Q: Which surface of the target does the binder cover?

A: The target is the periplasmic component of a mercuric transport protein from Candidatus Heimdallarchaeota archaeon LC_3. The binder, an antibody Fv, covers the end of a helix, the loop after it and a second loop nearby, a patch rich in lysine. All structures and binding effects here are computational predictions, not measurements.

Q: The target sequence is: MLNKKISKFSIFGMNCGNCVRNIRNSLTKIKGIDRVSINFFKKEAEIIFDPKFIQISTITEVINSLGYKGQEIATFELNQ

The starting antibody is: VH: QVQLVQSGPEVKKPGTSMKISCKASGFSITNRVIQWVRQARGQRLEWIGWIRVDNGLTNYAQKFQERVTITRDMSTSTAYMELSSLRSEDTAVYYCAASTKLNWALQYWGQGTLVTVSS VL: DIQMTQSPSSLSASVGDRVTITCRASQSVNLRLNWYQQKPGRAPKLLIYAADDLQSGVPSRFSGSGSGTDFTLTISSLQPEDFATYYCQQTRSEPYTFGQGTKLEIK

In silico complex, binder last:
């Protein structure tokens, strides 16, 4: 509704199906993250979030703390 | 030891204001969200608002929007909540609590401050 | 506002019992559901955050489950120190509302 954003991340080290579930569940628990969509084959995540509560650098830090390497590819305003 | 220490109880007349302090010791509040909650006798907890300590951003429940101000002083690791235009139904124990910026659960709680509003 | 409804409002149980308390939200809160314990005259204490994550220092007999609108707090083997009032809270959408509480009493 307000100024939400959608970011695409590349995620290195995501080598199994359990990785997808682990990353999705951990990110979904964070305040300000609305939706996490992961493409296992492209090694990418698409994340809708509210920048009032969380920033890209923090999302990256969480991905890295889970044992992967996350890198923001692109970020856009979500028109909805 | 990690704790939040609140200012002491207050007795106030209707129409006046009260201001409660909430001082952290044993930890830094710099990367925290400080939230305020109250509880009237025999009733459920009621959320009032929050302050993000690092940037001073606040938000309040609509019910309190016109009467509440939450502030912080990073140099003393202290947050404050001021409630104006007090009414008898504002009589409650007021709590501050600290959250991380990630999960926003109320991790550390102050001891509570009883504010009694009576004529 | 998201209404939080706990069941039961009170219950009596014996030491050693398995106790289950439920919390229902009027709309989805995803996983943004916390559980607190409060004893008379004391501040609440965080038990569970993010629906099922155990807060540091909380005994493992406490567990949480659920997502969306229906959540459960379970105490697997009740201890004397567990007699208290329990509250759920959602932190999905402001105002961050609490349930009405469940008072757990000794039988």
């Amino acid at each position: 509704m307000l100024n939400k954003k959608i970011s695409k991340f590349s995620i290195f080290g995501m080598n199994c199906g359990n990785c997808v579930r682990n990353i999705r569940n951990s990110l979904t628990k964070i305040k300000g993250i609305d939706r996490v969509s992961i493409n296992f084959f492209k090694k990418e995540a698409e994340i809708i979030f509210d920048p009032k509560f969380i920033q890209i650098s923090t999302i990256t830090e969480v991905i890295n703390s889970l044992g992967y390497k996350g890198q923001e590819i692109a970020t856009f305003e979500l028109n909805q | 030891q990690v704790q939040l220490v609140q200012s002491g109880p207050e007795v106030k007349k209707p129409g006046t204001s009260m201001k409660i302090s909430c001082k952290a010791s044993g930890f830094s509040i710099t990367n925290r969200v400080i939230q305020w909650v109250r509880q009237a006798r025999g009733q459920r907890l009621e959320w009032i608002g929050w302050i993000r300590v690092d940037n001073g951003l606040t938000n309040y429940a609509q019910k309190f929007q016109e009467r509440v101000t939450i502030t912080r002083d990073m140099s003393t690791s202290t947050a404050y909540m001021e409630l104006s235009s007090l009414r008898s139904e504002d009589t409650a124990v007021y709590y501050c609590a600290a959250s991380t910026k990630l999960n926003w659960a109320l991790q550390y709680w102050g001891q509570g401050t009883l504010v009694t509003v009576s004529s | 506002d998201i209404q939080m409804t706990q069941s039961p409002s009170s219950l009596s149980a014996s030491v050693g019992d398995r106790v289950t308390i439920t919390c229902r939200a009027s709309q989805s809160v995803n996983l943004r559901l916390n559980w607190y314990q409060q004893k008379p005259g004391r501040a609440p204490k965080l038990l569970i955050y993010a629906a099922d994550d155990l807060q540091s220092g909380v005994p493992s007999r406490f567990s949480g489950s659920g997502s969306g609108t229906d959540f459960t707090l379970t105490i697997s083997s009740l201890q004397p120190e567990d007699f208290a009032t329990y509250y759920c809270q959602q932190t999905r959408s402001e105002p961050y509302t609490f349930g009405q509480g469940t008072k757990l009493e000794i039988k």

How are residues named?

A: H: and L: mark the antibody's heavy and light chains, and residues without a prefix are the target's. Numbering is sequential along each chain. Each design is built on, and compared with, the best design so far.

Q: L:Asp53, in CDR-L2, forms a salt bridge with target Lys29. True or false: L:Asp53→Lys strengthens predicted binding.

A: False; predicted binding gets much weaker, and no reliable pose emerges. The mutation puts a positive charge beside Lys29, probably turning attraction into repulsion. The aspartate stays.

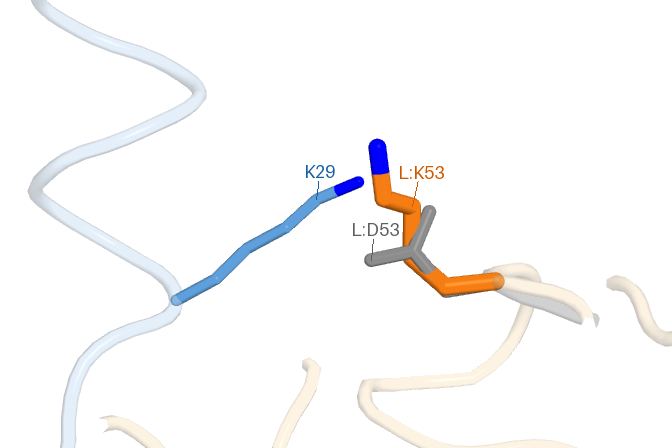
L:Asp53→Lys beside target Lys29, with the old side chain gray, the new one orange and the target's residues blue. These views use one predicted model apiece and draw its polar contacts as dashes; a bond that most other predictions lack is treated as absent in the text.

Q: L:Leu31, in CDR-L1, rests against Lys29. Is binding preserved in the L:Leu31→Ile model?

A: Yes, predicted binding is essentially preserved. Isoleucine also lies against Lys29, and its similar hydrocarbon bulk probably suits the lysine's nonpolar stem. Elsewhere, H:Leu102 gains contact with Val62 and L:Asp53 packs against Lys29, while L:Arg92 loses a backbone hydrogen bond to Lys31. With no net gain, leucine stays.

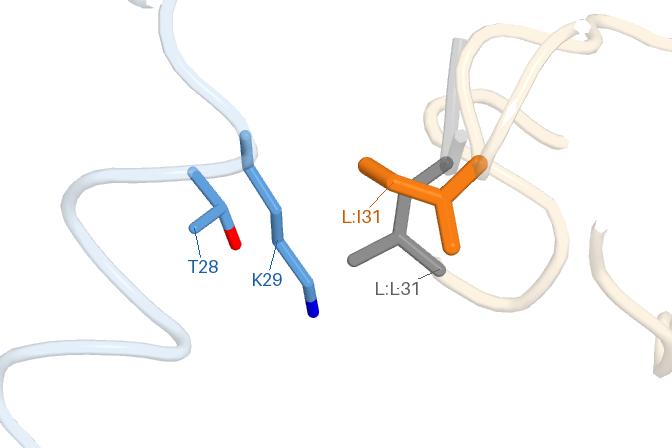
L:Leu31→Ile with target Thr28 and Lys29.

Q: H:Ser28, in CDR-H1, has no lasting contact with the target. Does H:Ser28→Thr reduce how well the binder holds on?

A: No, the predicted hold is about the same. Threonine makes no lasting contact either, so its extra methyl group seems to have nothing to act on. Serine is kept.

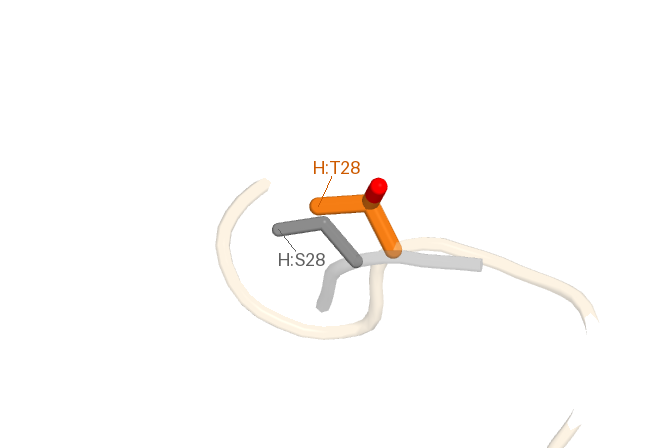
H:Ser28→Thr, with no target residue near enough to draw.

Q: H:Leu102, in CDR-H3, shares a backbone-to-backbone hydrogen bond with Lys31. Is binding lost with H:Leu102→Gln?

A: Yes, predicted binding declines sharply, and the antibody has no dependable placement. Glutamine has the same backbone groups, so that bond alone doesn't explain it. Leucine's shape and nonpolar character may help seat the loop, and it is retained.

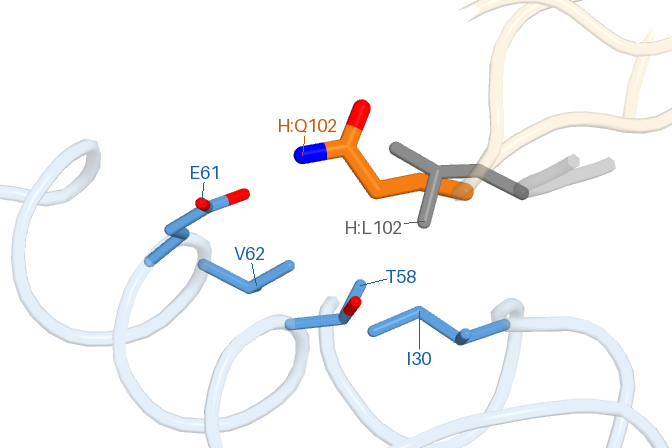
H:Leu102→Gln with target Ile30, Thr58, Glu61 and Val62.

Q: L:Asp52, in CDR-L2, also forms a salt bridge with Lys29. Is L:Asp52→Ser a gain, a loss or neutral?

A: A large predicted loss, with no convincing pose. Serine can hydrogen-bond but carries no charge, which suggests Lys29 needs both neighboring aspartates. L:Asp52 stays.

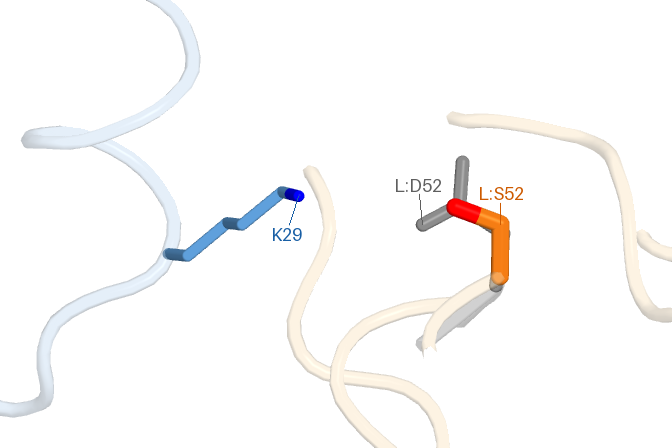
L:Asp52→Ser beside target Lys29.

Q: Back to L:Leu31, which lies against Lys29. True or false: L:Leu31→Asp strengthens predicted binding.

A: False; it gets far weaker, and the complex can't be modelled with confidence. An acid near a lysine sounds attractive, but since isoleucine is tolerated, this position probably needs nonpolar contact. Another negative charge might also clash with the CDR-L2 aspartates. Leucine remains.

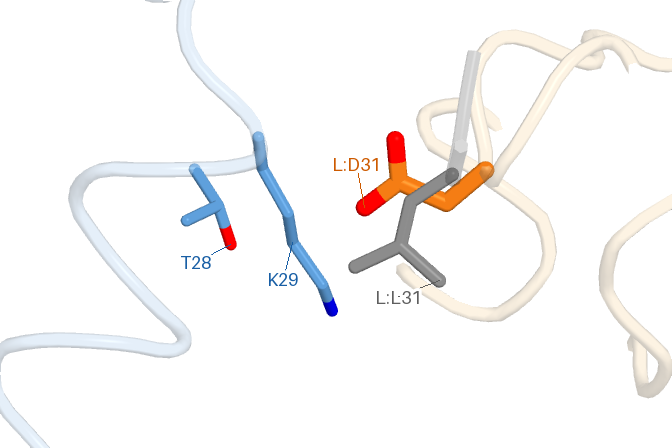
L:Leu31→Asp with target Thr28 and Lys29.

Q: H:Arg52, in CDR-H2, hydrogen-bonds to the backbone of target Phe53. Is binding preserved with H:Arg52→Met?

A: Preserved and improved, in the prediction. Methionine packs against Phe53, while H:Trp50 loses contact with target Lys52. A flexible, nonpolar side chain likely suits the aromatic ring, and shedding a positive charge near a lysine may help too. This becomes the best design so far.

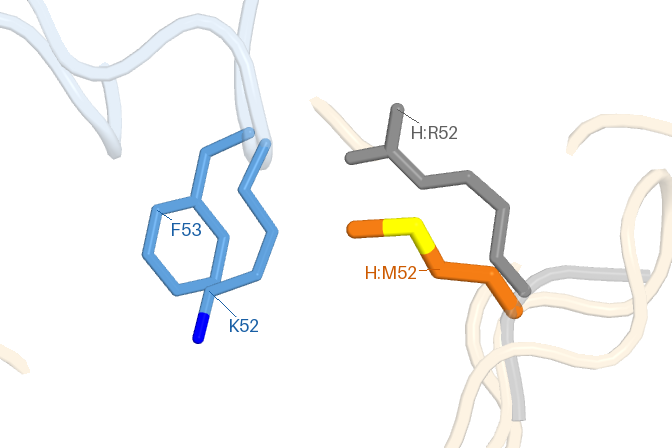
H:Arg52→Met with target Lys52 and Phe53.

Q: L:Asn30, in CDR-L1, only grazes Thr28. Does L:Asn30→Gln loosen the binder's hold?

A: No, the predicted hold is essentially unaffected. The longer glutamine lies against Thr28 and hydrogen-bonds to the backbone of Asp34, yet those contacts bring no clear benefit. Asparagine stays.

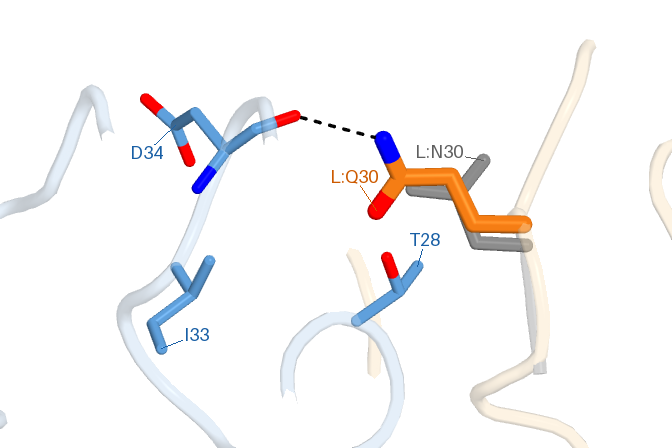
L:Asn30→Gln with target Thr28, Ile33 and Asp34.

Q: L:Tyr96, in CDR-L3, hydrogen-bonds to Lys31. Is binding lost with L:Tyr96→Val?

A: No, the prediction shows a gain. Valine makes no persistent target contact, although L:Arg32 now packs against Ile30. The contacts don't fully explain this; removing the bulky ring may let neighboring residues settle around the target loop. Valine joins H:Met52 in the best design so far.

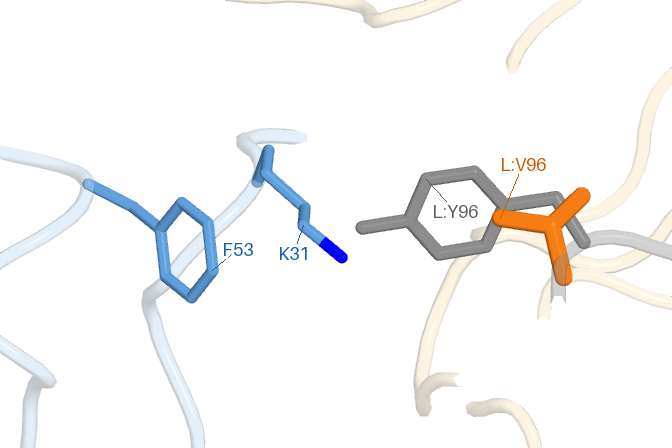
L:Tyr96→Val with target Lys31 and Phe53.

Q: H:Leu102 still has its backbone hydrogen bond with Lys31. Would you label H:Leu102→Thr a gain, a loss or neutral?

A: A large predicted loss. Threonine keeps that bond and even touches Ile30, so the contacts don't account for it. Both threonine and glutamine are more polar than leucine, which suggests that a nonpolar side chain matters here. Leucine stays.

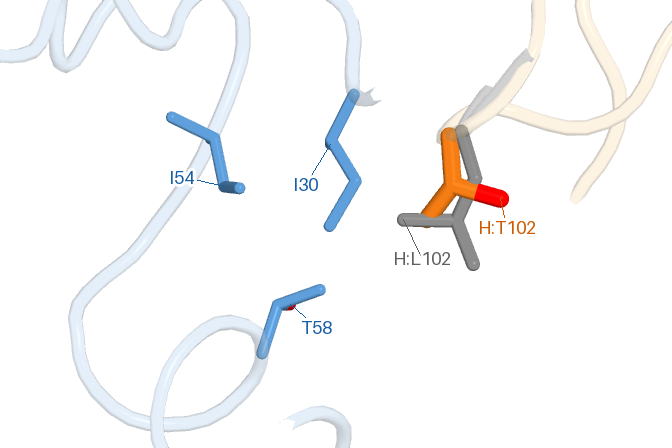
H:Leu102→Thr with target Ile30, Ile54 and Thr58.

Q: L:Ala50, in CDR-L2, sits against Lys29. True or false: L:Ala50→Trp strengthens predicted binding.

A: False; it becomes much weaker, with no trustworthy pose. Tryptophan can pack well along a lysine, but here it probably has no room and crowds Lys29 away from the aspartates. Alanine is retained.

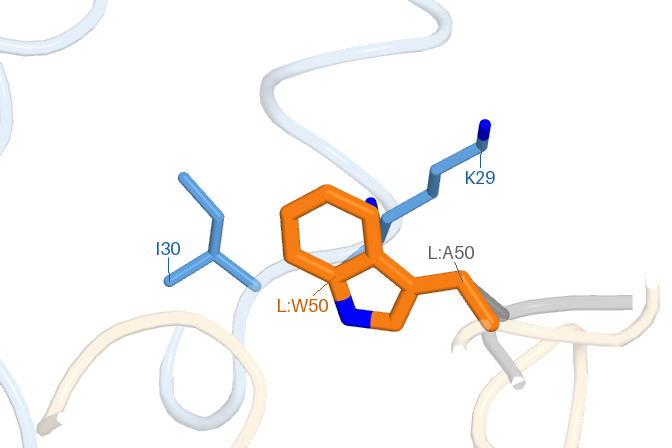
L:Ala50→Trp with target Lys29 and Ile30.

Q: L:Glu94, in CDR-L3, just brushes Lys31 and Phe53. Is binding preserved with L:Glu94→Met?

A: No, predicted binding is greatly reduced. Methionine only skims Lys31, and a backbone hydrogen bond regained between L:Arg92 and that lysine doesn't compensate. Glutamate's charge probably attracts Lys31 even with little direct contact, so it stays.

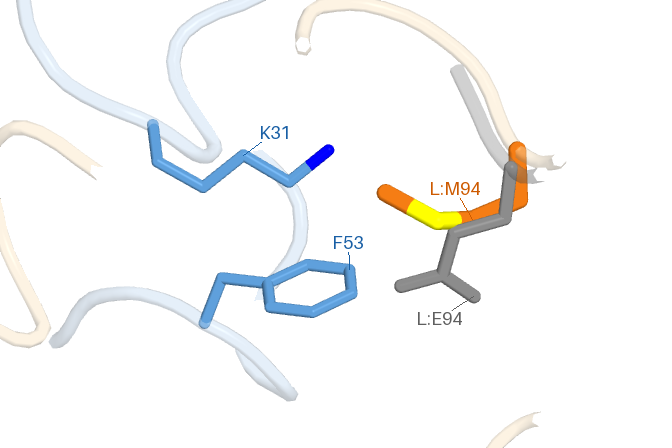
L:Glu94→Met with target Lys31 and Phe53.

Q: H:Lys101, in CDR-H3, makes only glancing contact with Lys31 and Phe53. Does H:Lys101→Gly reduce the binder's hold?

A: Yes, the predicted hold is much reduced, and no well-defined pose remains. Such faint contacts don't explain the drop. Glycine may make the loop too flexible to position H:Leu102 and H:Trp104. Lysine is kept.

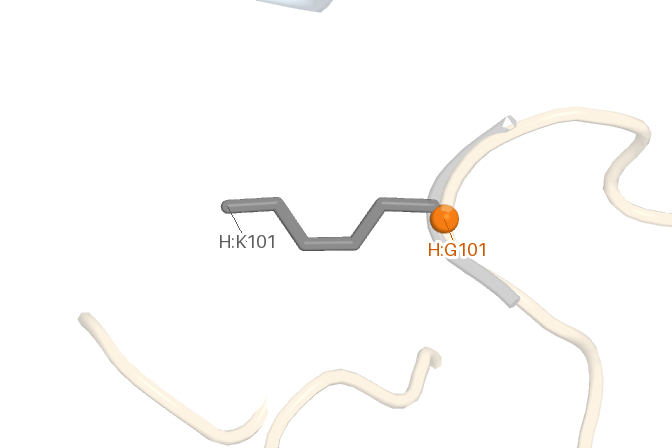
H:Lys101→Gly, with no target residue close enough to show.

Q: H:Leu57, in CDR-H2, leans on target Lys52. Is binding lost with H:Leu57→Arg?

A: No, predicted binding is about the same. Arginine has no stable contact with the target, so the leucine's contact seems to contribute little. Without an improvement, leucine stays.

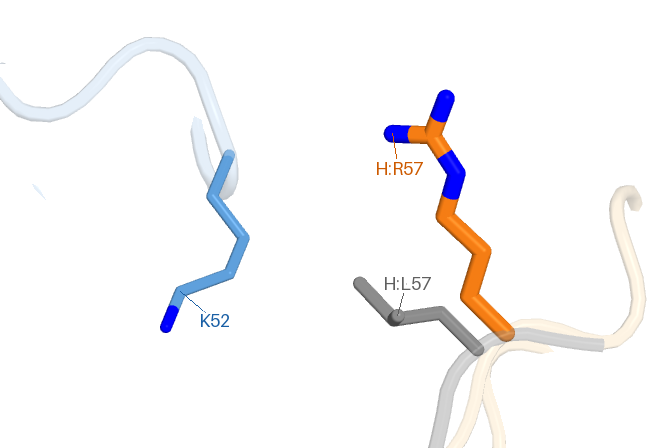
H:Leu57→Arg beside target Lys52.

Q: L:Arg32, in CDR-L1, now hydrogen-bonds to the backbone of Lys29 and lies against Ile30 and Lys31. Is L:Arg32→Lys a gain, a loss or neutral?

A: A predicted gain. The lysine hydrogen-bonds to the backbone of Thr28 and Ile33 and packs against Lys29. Its compact, charged tip probably fits the carbonyl oxygens at the helix end better than arginine's broad, flat group. The mutation is carried forward.

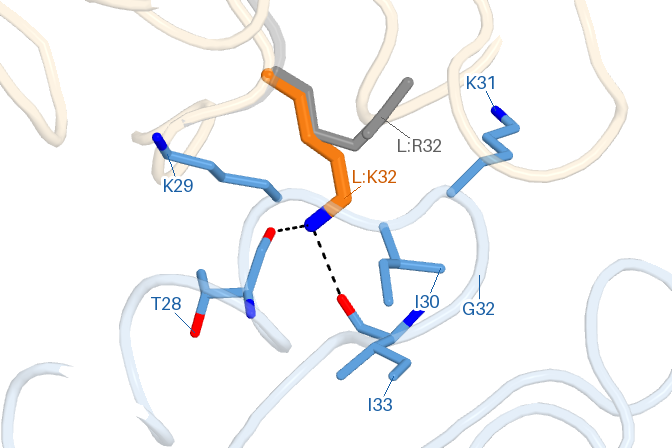
L:Arg32→Lys with target Thr28, Lys29, Ile30, Lys31, Gly32 and Ile33.

Q: Which design is best overall?

A: The one with H:Arg52→Met/L:Tyr96→Val/L:Arg32→Lys. Its predicted binding is far better than the starting antibody's, and its interface is modelled with confidence.

Its sequence is: VH: QVQLVQSGPEVKKPGTSMKISCKASGFSITNRVIQWVRQARGQRLEWIGWIMVDNGLTNYAQKFQERVTITRDMSTSTAYMELSSLRSEDTAVYYCAASTKLNWALQYWGQGTLVTVSS VL: DIQMTQSPSSLSASVGDRVTITCRASQSVNLKLNWYQQKPGRAPKLLIYAADDLQSGVPSRFSGSGSGTDFTLTISSLQPEDFATYYCQQTRSEPVTFGQGTKLEIK

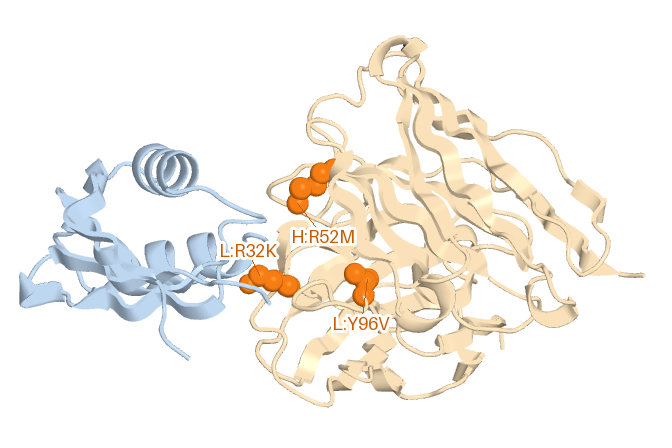
The final complex, with the target pale blue, the binder pale orange and side chains that differ from the start as orange spheres.

Q: What does this target want from a binder?

A: The predictions favor building around target Lys29, Lys31 and Phe53. Lys29 wants salt bridges from both L:Asp52 and L:Asp53, a small neighbor in L:Ala50, and nonpolar contact from L:Leu31, where isoleucine also serves. Beside it, L:Lys32 is preferred over arginine for reaching the target's backbone.

Lys31 takes backbone hydrogen bonds from H:Leu102 and L:Thr91, packing from H:Trp104 and, in the final model, a salt bridge from L:Glu94. Nearby, the smaller L:Val96 is favored over tyrosine. Phe53 suits the nonpolar surface of H:Met52, H:Trp50 and H:Trp104.

The predictions argue against removing any of those acids, replacing L:Ala50 with something bulky, putting an acid in place of L:Leu31, making H:Leu102 polar or turning H:Lys101 into glycine. H:Ser28, H:Leu57 and L:Asn30 tolerate the mutations tried without benefiting from them. Contacts alone are an incomplete guide, since a side chain that hardly meets the target can matter greatly, and giving up a hydrogen bond can improve predicted binding.